A binder for the HicB-like antitoxin domain protein of Companilactobacillus has to recognize a surface of mixed chemistry. An exposed strand edge offers backbone hydrogen bonds, aromatic rings beside it offer nonpolar contact, and acidic and basic side chains lie close together around both. The problem is to cover the rings without leaving polar groups unpartnered.

The target's sequence is MKAVYPIIMRNCKRNYYPYFIDIPDFDISLHAEDPYSGMQAARHRIVDEIDMLAENGKNIPRSNYIIPTSYQADIITLVDVDTNEFYNEKFEHENERHLSYN

The starting design, an 87-residue minibinder, is MSVVEKELKEYLEDAKDKISKKTREEMLKKAIEILKKFPDYASLKNPKGLIISLARRTEGGLTTFRLIIKFPDGRQITITVTPPKGQ

In silico complex, binder last:
Amino acid sequence: MKAVYPIIMRNCKRNYYPYFIDIPDFDISLHAEDPYSGMQAARHRIVDEIDMLAENGKNIPRSNYIIPTSYQADIITLVDVDTNEFYNEKFEHENERHLSYN
Amino acid sequence: MSVVEKELKEYLEDAKDKISKKTREEMLKKAIEILKKFPDYASLKNPKGLIISLARRTEGGLTTFRLIIKFPDGRQITITVTPPKGQ
Repeated sequence: MKAVYPIIMRNCKRNYYPYFIDIPDFDISLHAEDPYSGMQAARHRIVDEIDMLAENGKNIPRSNYIIPTSYQADIITLVDVDTNEFYNEKFEHENERHLSYN
Repeated sequence: MSVVEKELKEYLEDAKDKISKKTREEMLKKAIEILKKFPDYASLKNPKGLIISLARRTEGGLTTFRLIIKFPDGRQITITVTPPKGQ
């Protein structure tokens, strides 16, 4: 599956992870060291969320090409994702260890 | 206080407009309890490669929060909290 989504980055001035990133179509936020690593982390996180939504029979947000203009942010951009692109990386991460708690 | 606990506190403060103080405190408490069971996670000295994310999903008037802490070695902790309505 190929899709495009906007992400919104603001600099929160933290020592190690100054960037706080919103992914509004999924209502996900994450932190990042810099804008490049933030875009990569956002792409991976979106793919993981799409896979989880699909596995649970939930609706997957359609692509959104609209750059929001009302946010107070340092960077607003689009990221492209392809759920097939990360298959080998996902397999390597799945071979490591996952812990889930409620 | 471990490095992971410190970074999680900072992250949750930056996310305060998305998640109530009570729910942030519950997430932090649960994360600390898990870290006590896994000392190699708790012994991380350098936060580099640590990724913390939060997903919020509302269905039927209930909001579920999913916190993911991904460690540099690729392992991760997932914490799910569904506060009572009205929180």

In this design, the binder's first strand pairs with the target's strand from Asp27 to His31, its first helix lies against the target's Phe20, and its third strand runs along the target's C-terminal tail. All structures and outcomes here are predictions from models, untested by experiment. Each mutant is made from, and compared with, the current lead, which at first is the starting design.

K70F gives a far poorer predicted binder. The binder's Lys70, in the second strand, has no steady contact with the target, yet with phenylalanine there the complex cannot be modelled reliably. The contacts do not explain this, though the lysine may matter to the binder's own fold.

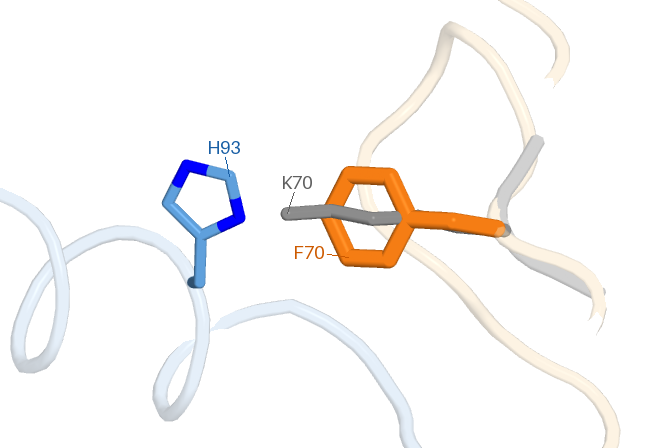
K70F overlaid on the lead's pose near the target's His93, with the old side chain gray, the new one orange and target residues blue. In every panel, a dashed line is a polar contact in that particular model; the description keeps to bonds found in a majority of the models.

The mutant R75K/I77V/T78W, altered along the third strand, is a much poorer predicted binder. Trp78 keeps the backbone pairing with the target's Leu99 and Tyr101 and reaches its Met52 and His98, while Val77 and Lys75 rest against its Leu99 and Arg97. Farther away, the binder's Tyr11 loses a hydrogen bond to the target's Ser29. Added contact at the tail may come at the expense of fit elsewhere, but no one swap can be blamed.

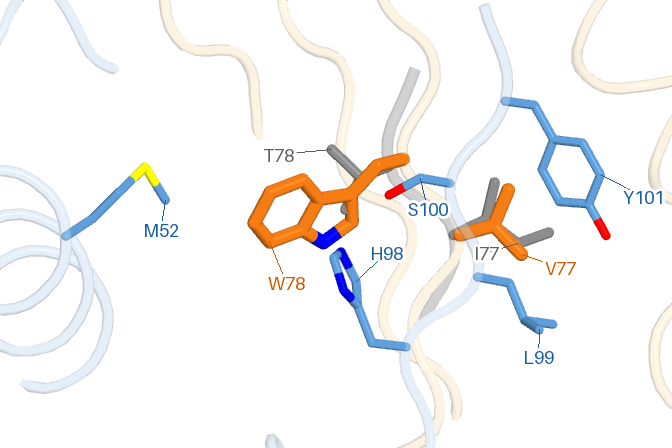
T78W and I77V with the target's Met52 and His98 to Tyr101.

With D14E/I34A/Q76D, the design is again a far poorer predicted binder. In the first helix, the longer Glu14 forms its salt bridge with the target's Arg10 instead of Arg14. Ala34, in the second helix, no longer reaches the target's Tyr101, and Asp76 gives up the third strand's backbone bonds to its Arg97 and Leu99. Any of these changes could contribute.

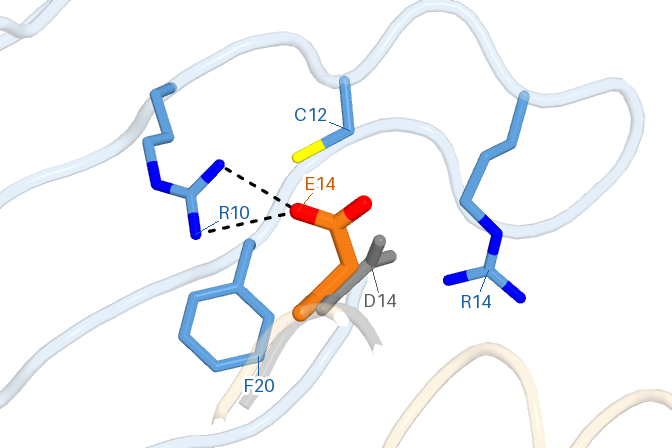
D14E among the target's Arg10, Cys12, Arg14 and Phe20.

Y41L leaves an equally good predicted binder, and the lead stays as it is. This loop position loses its contact with the target's Leu99, which the binder's Ile77 now leans against. Either the ring contributes little or the isoleucine compensates.

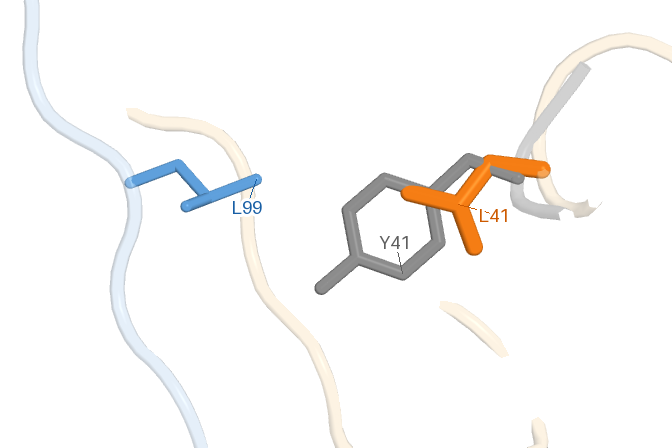
Y41L beside the target's Leu99.

Y11V/L50F/R56K makes for a much poorer predicted binder. From the first helix, Tyr11 spans the target's Phe20, Ser29, Leu30 and His31, whereas the small valine touches only His31. In the loop before the first strand, Phe50 lacks the leucine's backbone bond to that histidine. Lys56 preserves strand pairing with the target's Asp27 but not the salt bridge. The lost ring is a plausible cause, though it is not isolated here.

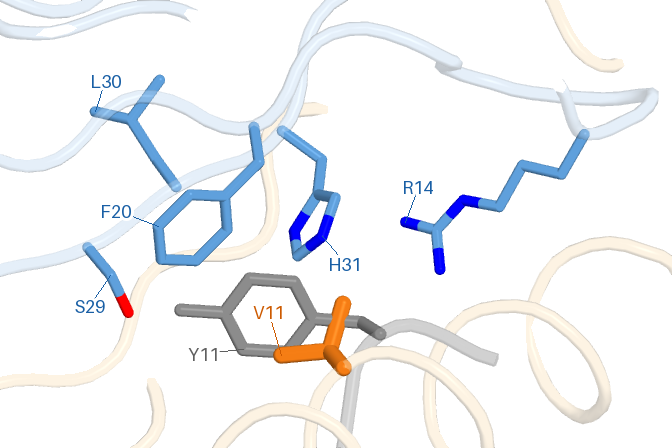
Y11V with the target's Arg14, Phe20 and Ser29 to His31.

Y11Q on its own yields a far poorer predicted binder. Glutamine hydrogen-bonds to the target's His31 but abandons Phe20, Ser29 and Leu30. A flexible amide apparently cannot replace a broad, flat ring that covers both the phenylalanine and the adjoining strand.

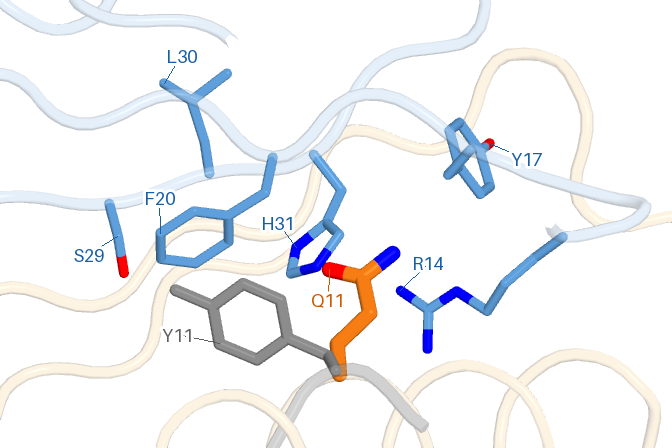
Y11Q with the target's Arg14, Tyr17, Phe20 and Ser29 to His31.

The swap L50W also produces a much poorer predicted binder. Tryptophan still lies against the target's Tyr17, but the backbone hydrogen bonds that Leu50 makes to Tyr17 and His31 disappear. The binder's first helix also loses contact with the target's Cys12 and Leu30. The bulky indole probably displaces the loop and unsettles the neighbouring helix.

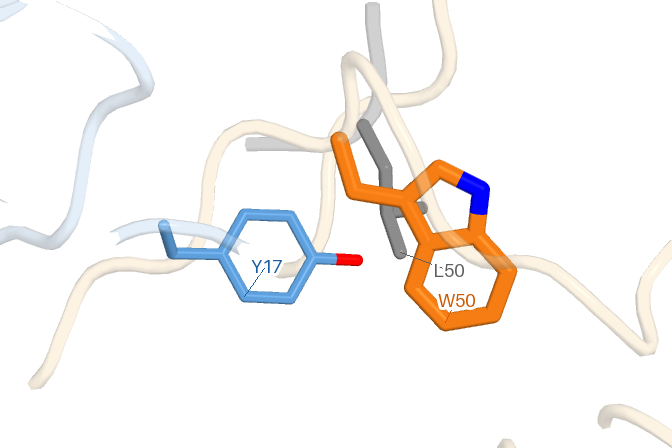
L50W against the target's Tyr17.

D14N, too, is a far poorer predicted binder. The binder's Asp14 forms a salt bridge with the target's Arg14, a backbone hydrogen bond with Arg10, and close contacts with Cys12 and Phe20. Asparagine retains only a neutral hydrogen bond to Arg14 and the contact with Phe20. Since the two side chains are nearly the same size, the charge is likely what matters in this arginine-rich corner.

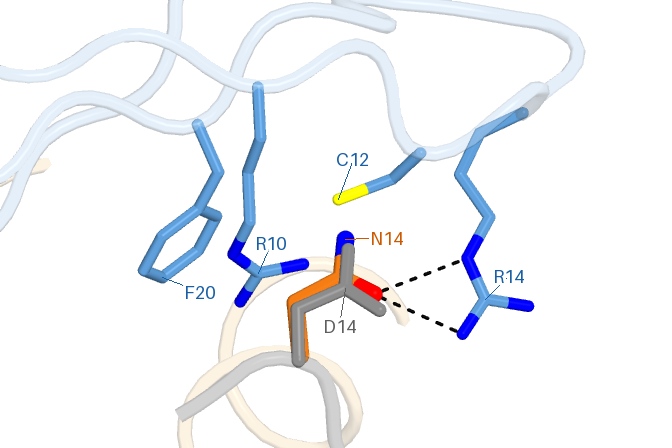
D14N with the target's Arg10, Cys12, Arg14 and Phe20.

R66L results in a much poorer predicted binder. From the second strand, Arg66 pairs with the target's Glu49, despite lying near the like charge of its Arg45. Leucine engages neither, and the binder's Ser53 loses its hydrogen bond to Arg45. The binder's Arg57 takes over the salt bridge, so the original arrangement of this polar network seems to count for more than simply neutralizing the glutamate.

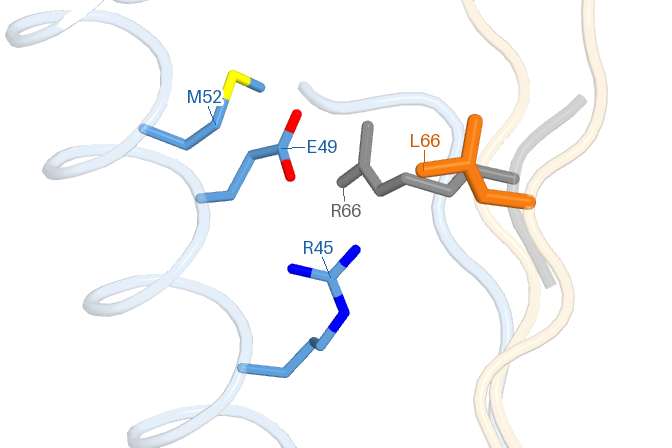
R66L facing the target's Arg45, Glu49 and Met52.

Combining Y11F/G49S/K70E gives a far poorer predicted binder, with no dependable placement on the target. The mutant removes the hydroxyl of Tyr11, reverses the charge at position 70, and adds a side chain to loop residue Gly49, whose backbone bonds to the target's Tyr17. Glycine may permit a turn that serine disfavors, but the effects cannot be separated.

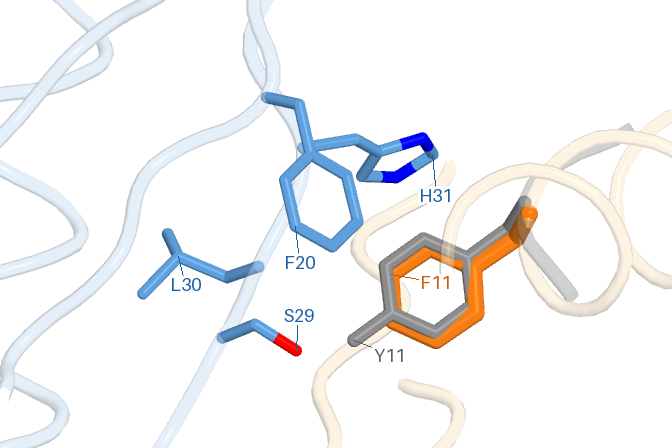
Y11F overlaid on the lead's pose, with the target's Phe20 and Ser29 to His31.

E7Y/A15L/L54W is likewise a much poorer predicted binder, and its docking is uncertain. In the lead, Glu7 and Ala15 of the first helix meet the target's Tyr16 and Tyr17, and its Phe20, respectively, while Leu54 of the first strand pairs with the backbone of its Ser29. Every swap adds bulk, so crowding is a reasonable guess.

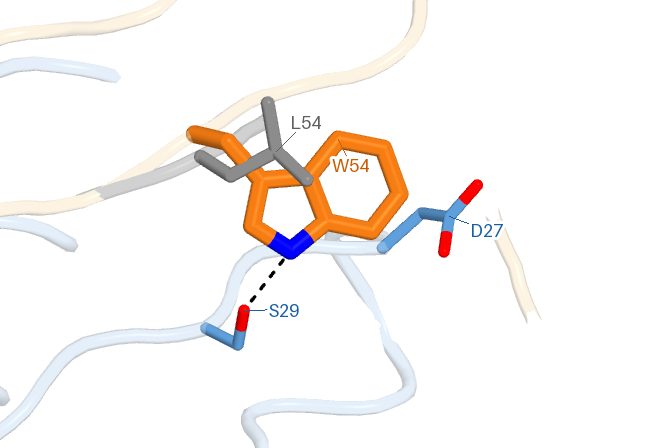
L54W near the target's Asp27 and Ser29.

For E13Q/D14N/L50F, the result is a far poorer predicted binder that settles into no trustworthy orientation. The binder's Glu13 only grazes the target's Arg14, but neutralizing it along with Asp14 further reduces the negative charge facing that arginine. D14N is damaging by itself and may suffice, which leaves the shares of E13Q and L50F unknown.

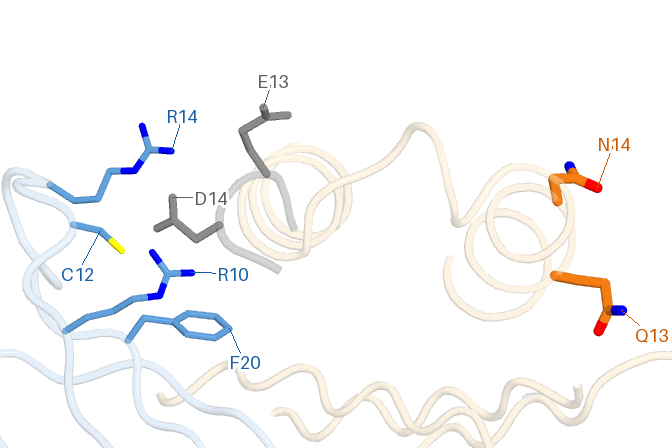
D14N and E13Q overlaid on the lead's pose, with the target's Arg10, Cys12, Arg14 and Phe20.

I51L is a better predicted binder and becomes the current lead. Ile51, in the first strand, only brushes the target's His31 and Ala41. Leucine does the same and also lightly touches its Leu30, while the binder's Thr78 loses contact with the target's Ser100. Moving the branch away from the backbone may ease the fit beside the paired strands, though such faint contacts hardly explain the gain.

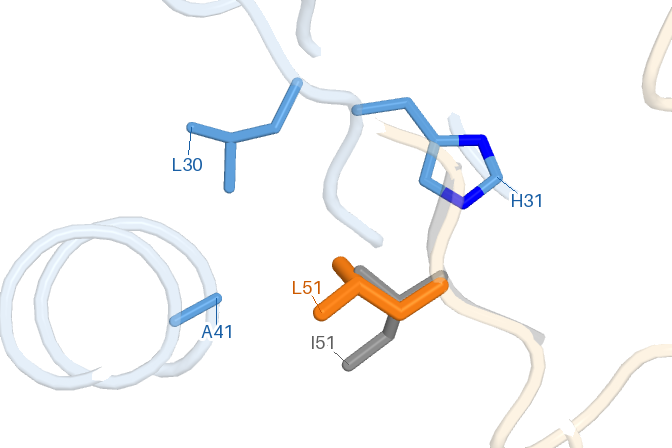
I51L near the target's Leu30, His31 and Ala41.

F38H, made on this new lead, is a far poorer predicted binder, for which no reliable complex emerges. The binder's Phe38 sits in a loop against the target's Leu99. A more polar ring would suit that leucine less well, but so large an effect suggests that Phe38 may also support the binder's core.

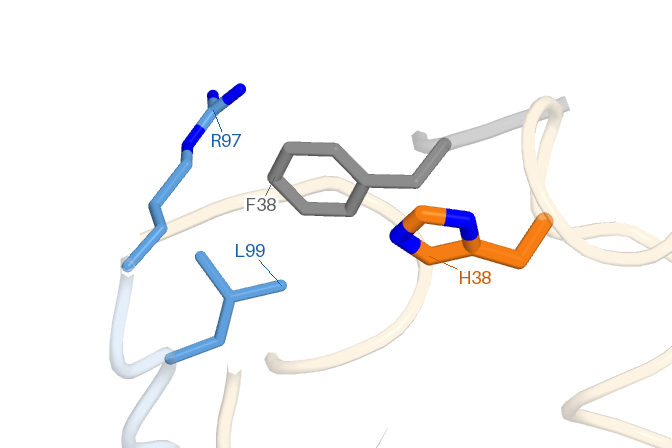
F38H overlaid on the lead's pose, with the target's Arg97 and Leu99.

R75E is neither a better nor a poorer predicted binder, and is not kept. The swap turns a like-charge encounter with the target's Arg97 into a salt bridge and adds contact with its Leu99. An ion pair on a probably mobile, water-exposed tail may be worth little.

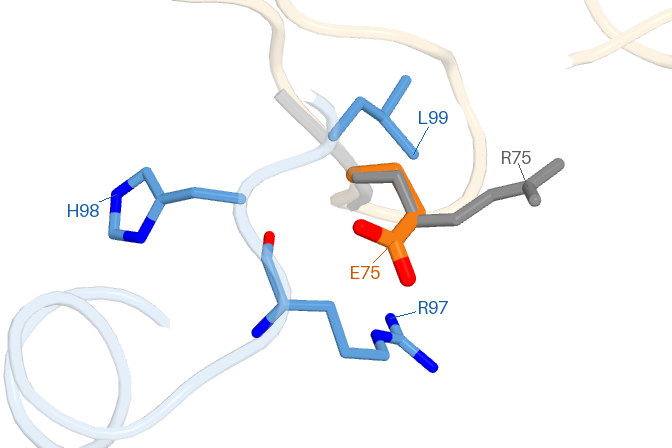
R75E beside the target's Arg97, His98 and Leu99.

From K30R/S53E/R56E comes a much poorer predicted binder, whose position on the target is unresolved. In the lead, Ser53 fits against the target's Leu30 and hydrogen-bonds to its Arg45, while Arg56 pairs with its Asp27. Glutamate could crowd the first site and be repelled at the second. K30R, in the second helix near the target's Tyr101, is chemically milder, but its part is not isolated.

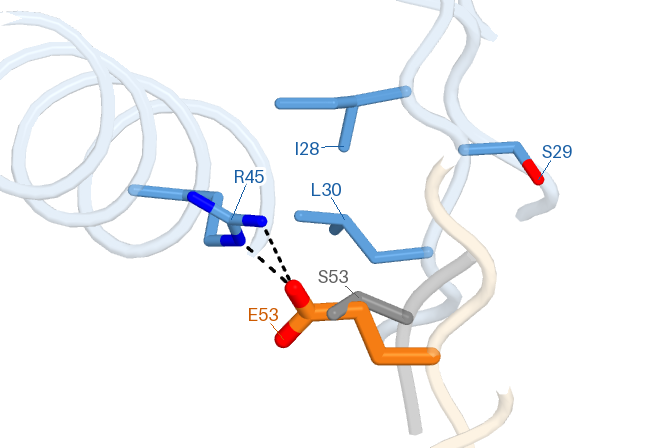
S53E with the target's Ile28, Ser29, Leu30 and Arg45.

Y11F/E26L/R75K proves a better predicted binder, and all three swaps pass into the current lead. Phe11 covers the target's Phe20, Ser29, Leu30 and His31 without the tyrosine's hydrogen bond to the Ser29 backbone. The binder's Lys18 leaves the target's Phe20, hydrogen-bonds to Ser29 and gains a salt bridge with Asp27. Leu26, in the second helix, has no steady target contact, and Lys75 stays clear of the target's Arg97.

No single swap can take the credit, but the hydroxyl at position 11 is evidently dispensable in this setting. That casts suspicion on G49S or K70E in the earlier mutant containing Y11F.

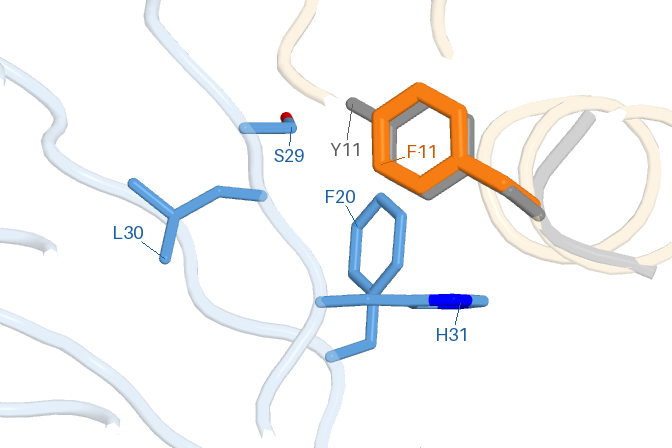
Y11F against the target's Phe20, Ser29, Leu30 and His31.

After E59D, the design is about as good a predicted binder as before, and the lead is unchanged. At the end of the first strand, the shorter aspartate only just reaches the target's Lys58, losing the glutamate's salt bridge. This peripheral pair appears to add little.

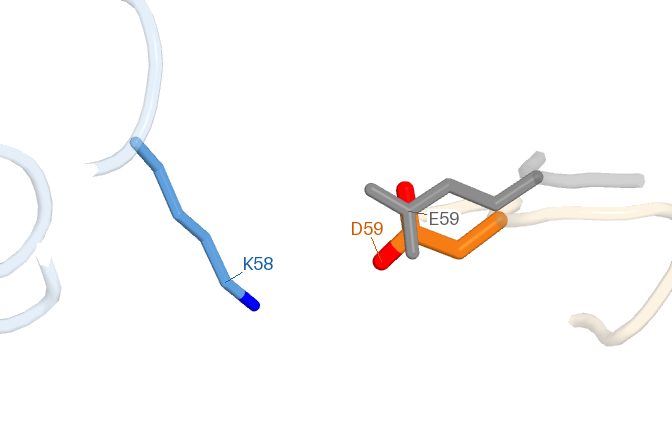
E59D near the target's Lys58.

E10P gives a comparable predicted binder and is not carried forward. Proline rests against the target's Arg14 as the glutamate does, and the binder's Gln76 gains a backbone bond to the target's Arg97. Although proline often disrupts helices, it is tolerated in the first helix here, suggesting that this contact does not need a charge.

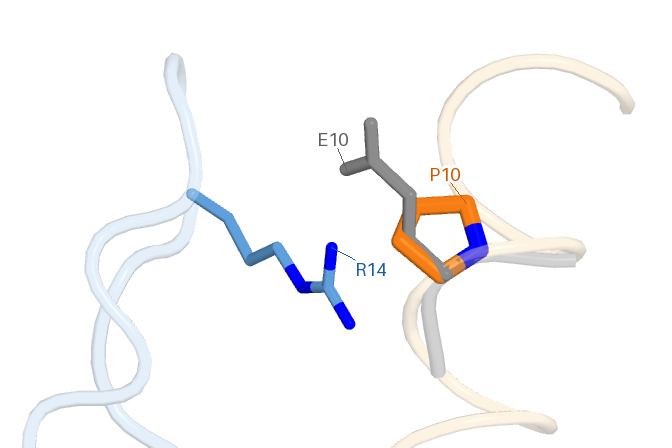
E10P beside the target's Arg14.

The best design overall carries Y11F/E26L/I51L/R75K. It is a far better predicted binder than the starting design, and its interface is modelled with confidence.

Its sequence is MSVVEKELKEFLEDAKDKISKKTRELMLKKAIEILKKFPDYASLKNPKGLLISLARRTEGGLTTFRLIIKFPDGKQITITVTPPKGQ

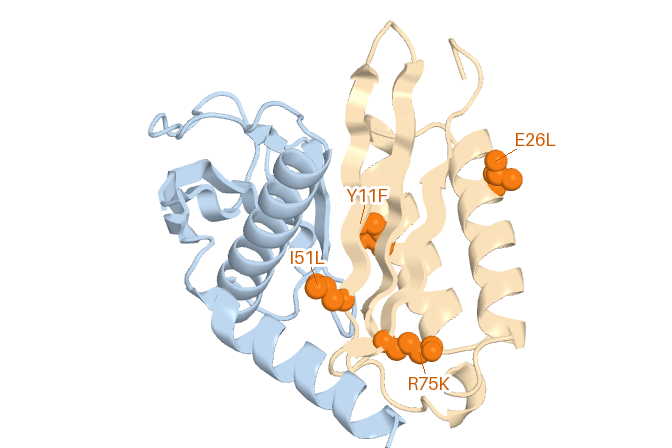
The final complex, with the target pale blue, the binder pale orange and the side chains that differ from the start as orange spheres.

The predictions favor a binder that pairs its backbone with the target's strand from Asp27 to His31, through binder positions 52, 54 and 56, and lays an aromatic ring from position 11 across the target's Phe20, Leu30 and His31. They favor aspartate at 14 facing the target's Arg14, and arginine at 66 facing its Glu49. Leucine suits both position 50, where the loop bonds to the target's Tyr17, and position 51. Lys18 and Arg56 complement the target's acidic Asp22 and Asp27, and Ser53 bonds to its Arg45, although these roles are not tested singly.

The models disfavor a small or polar residue in place of the ring at 11, a neutral amide at 14, tryptophan at 50 and leucine at 66. They also argue for keeping the binder's Phe38 and Lys70, for reasons the contacts leave unclear. Salt bridges to the target's Lys58 and Arg97 bring little predicted benefit, and the final design has no steady contact with the tail, relying mainly on the strand edge and the rings and charges around it.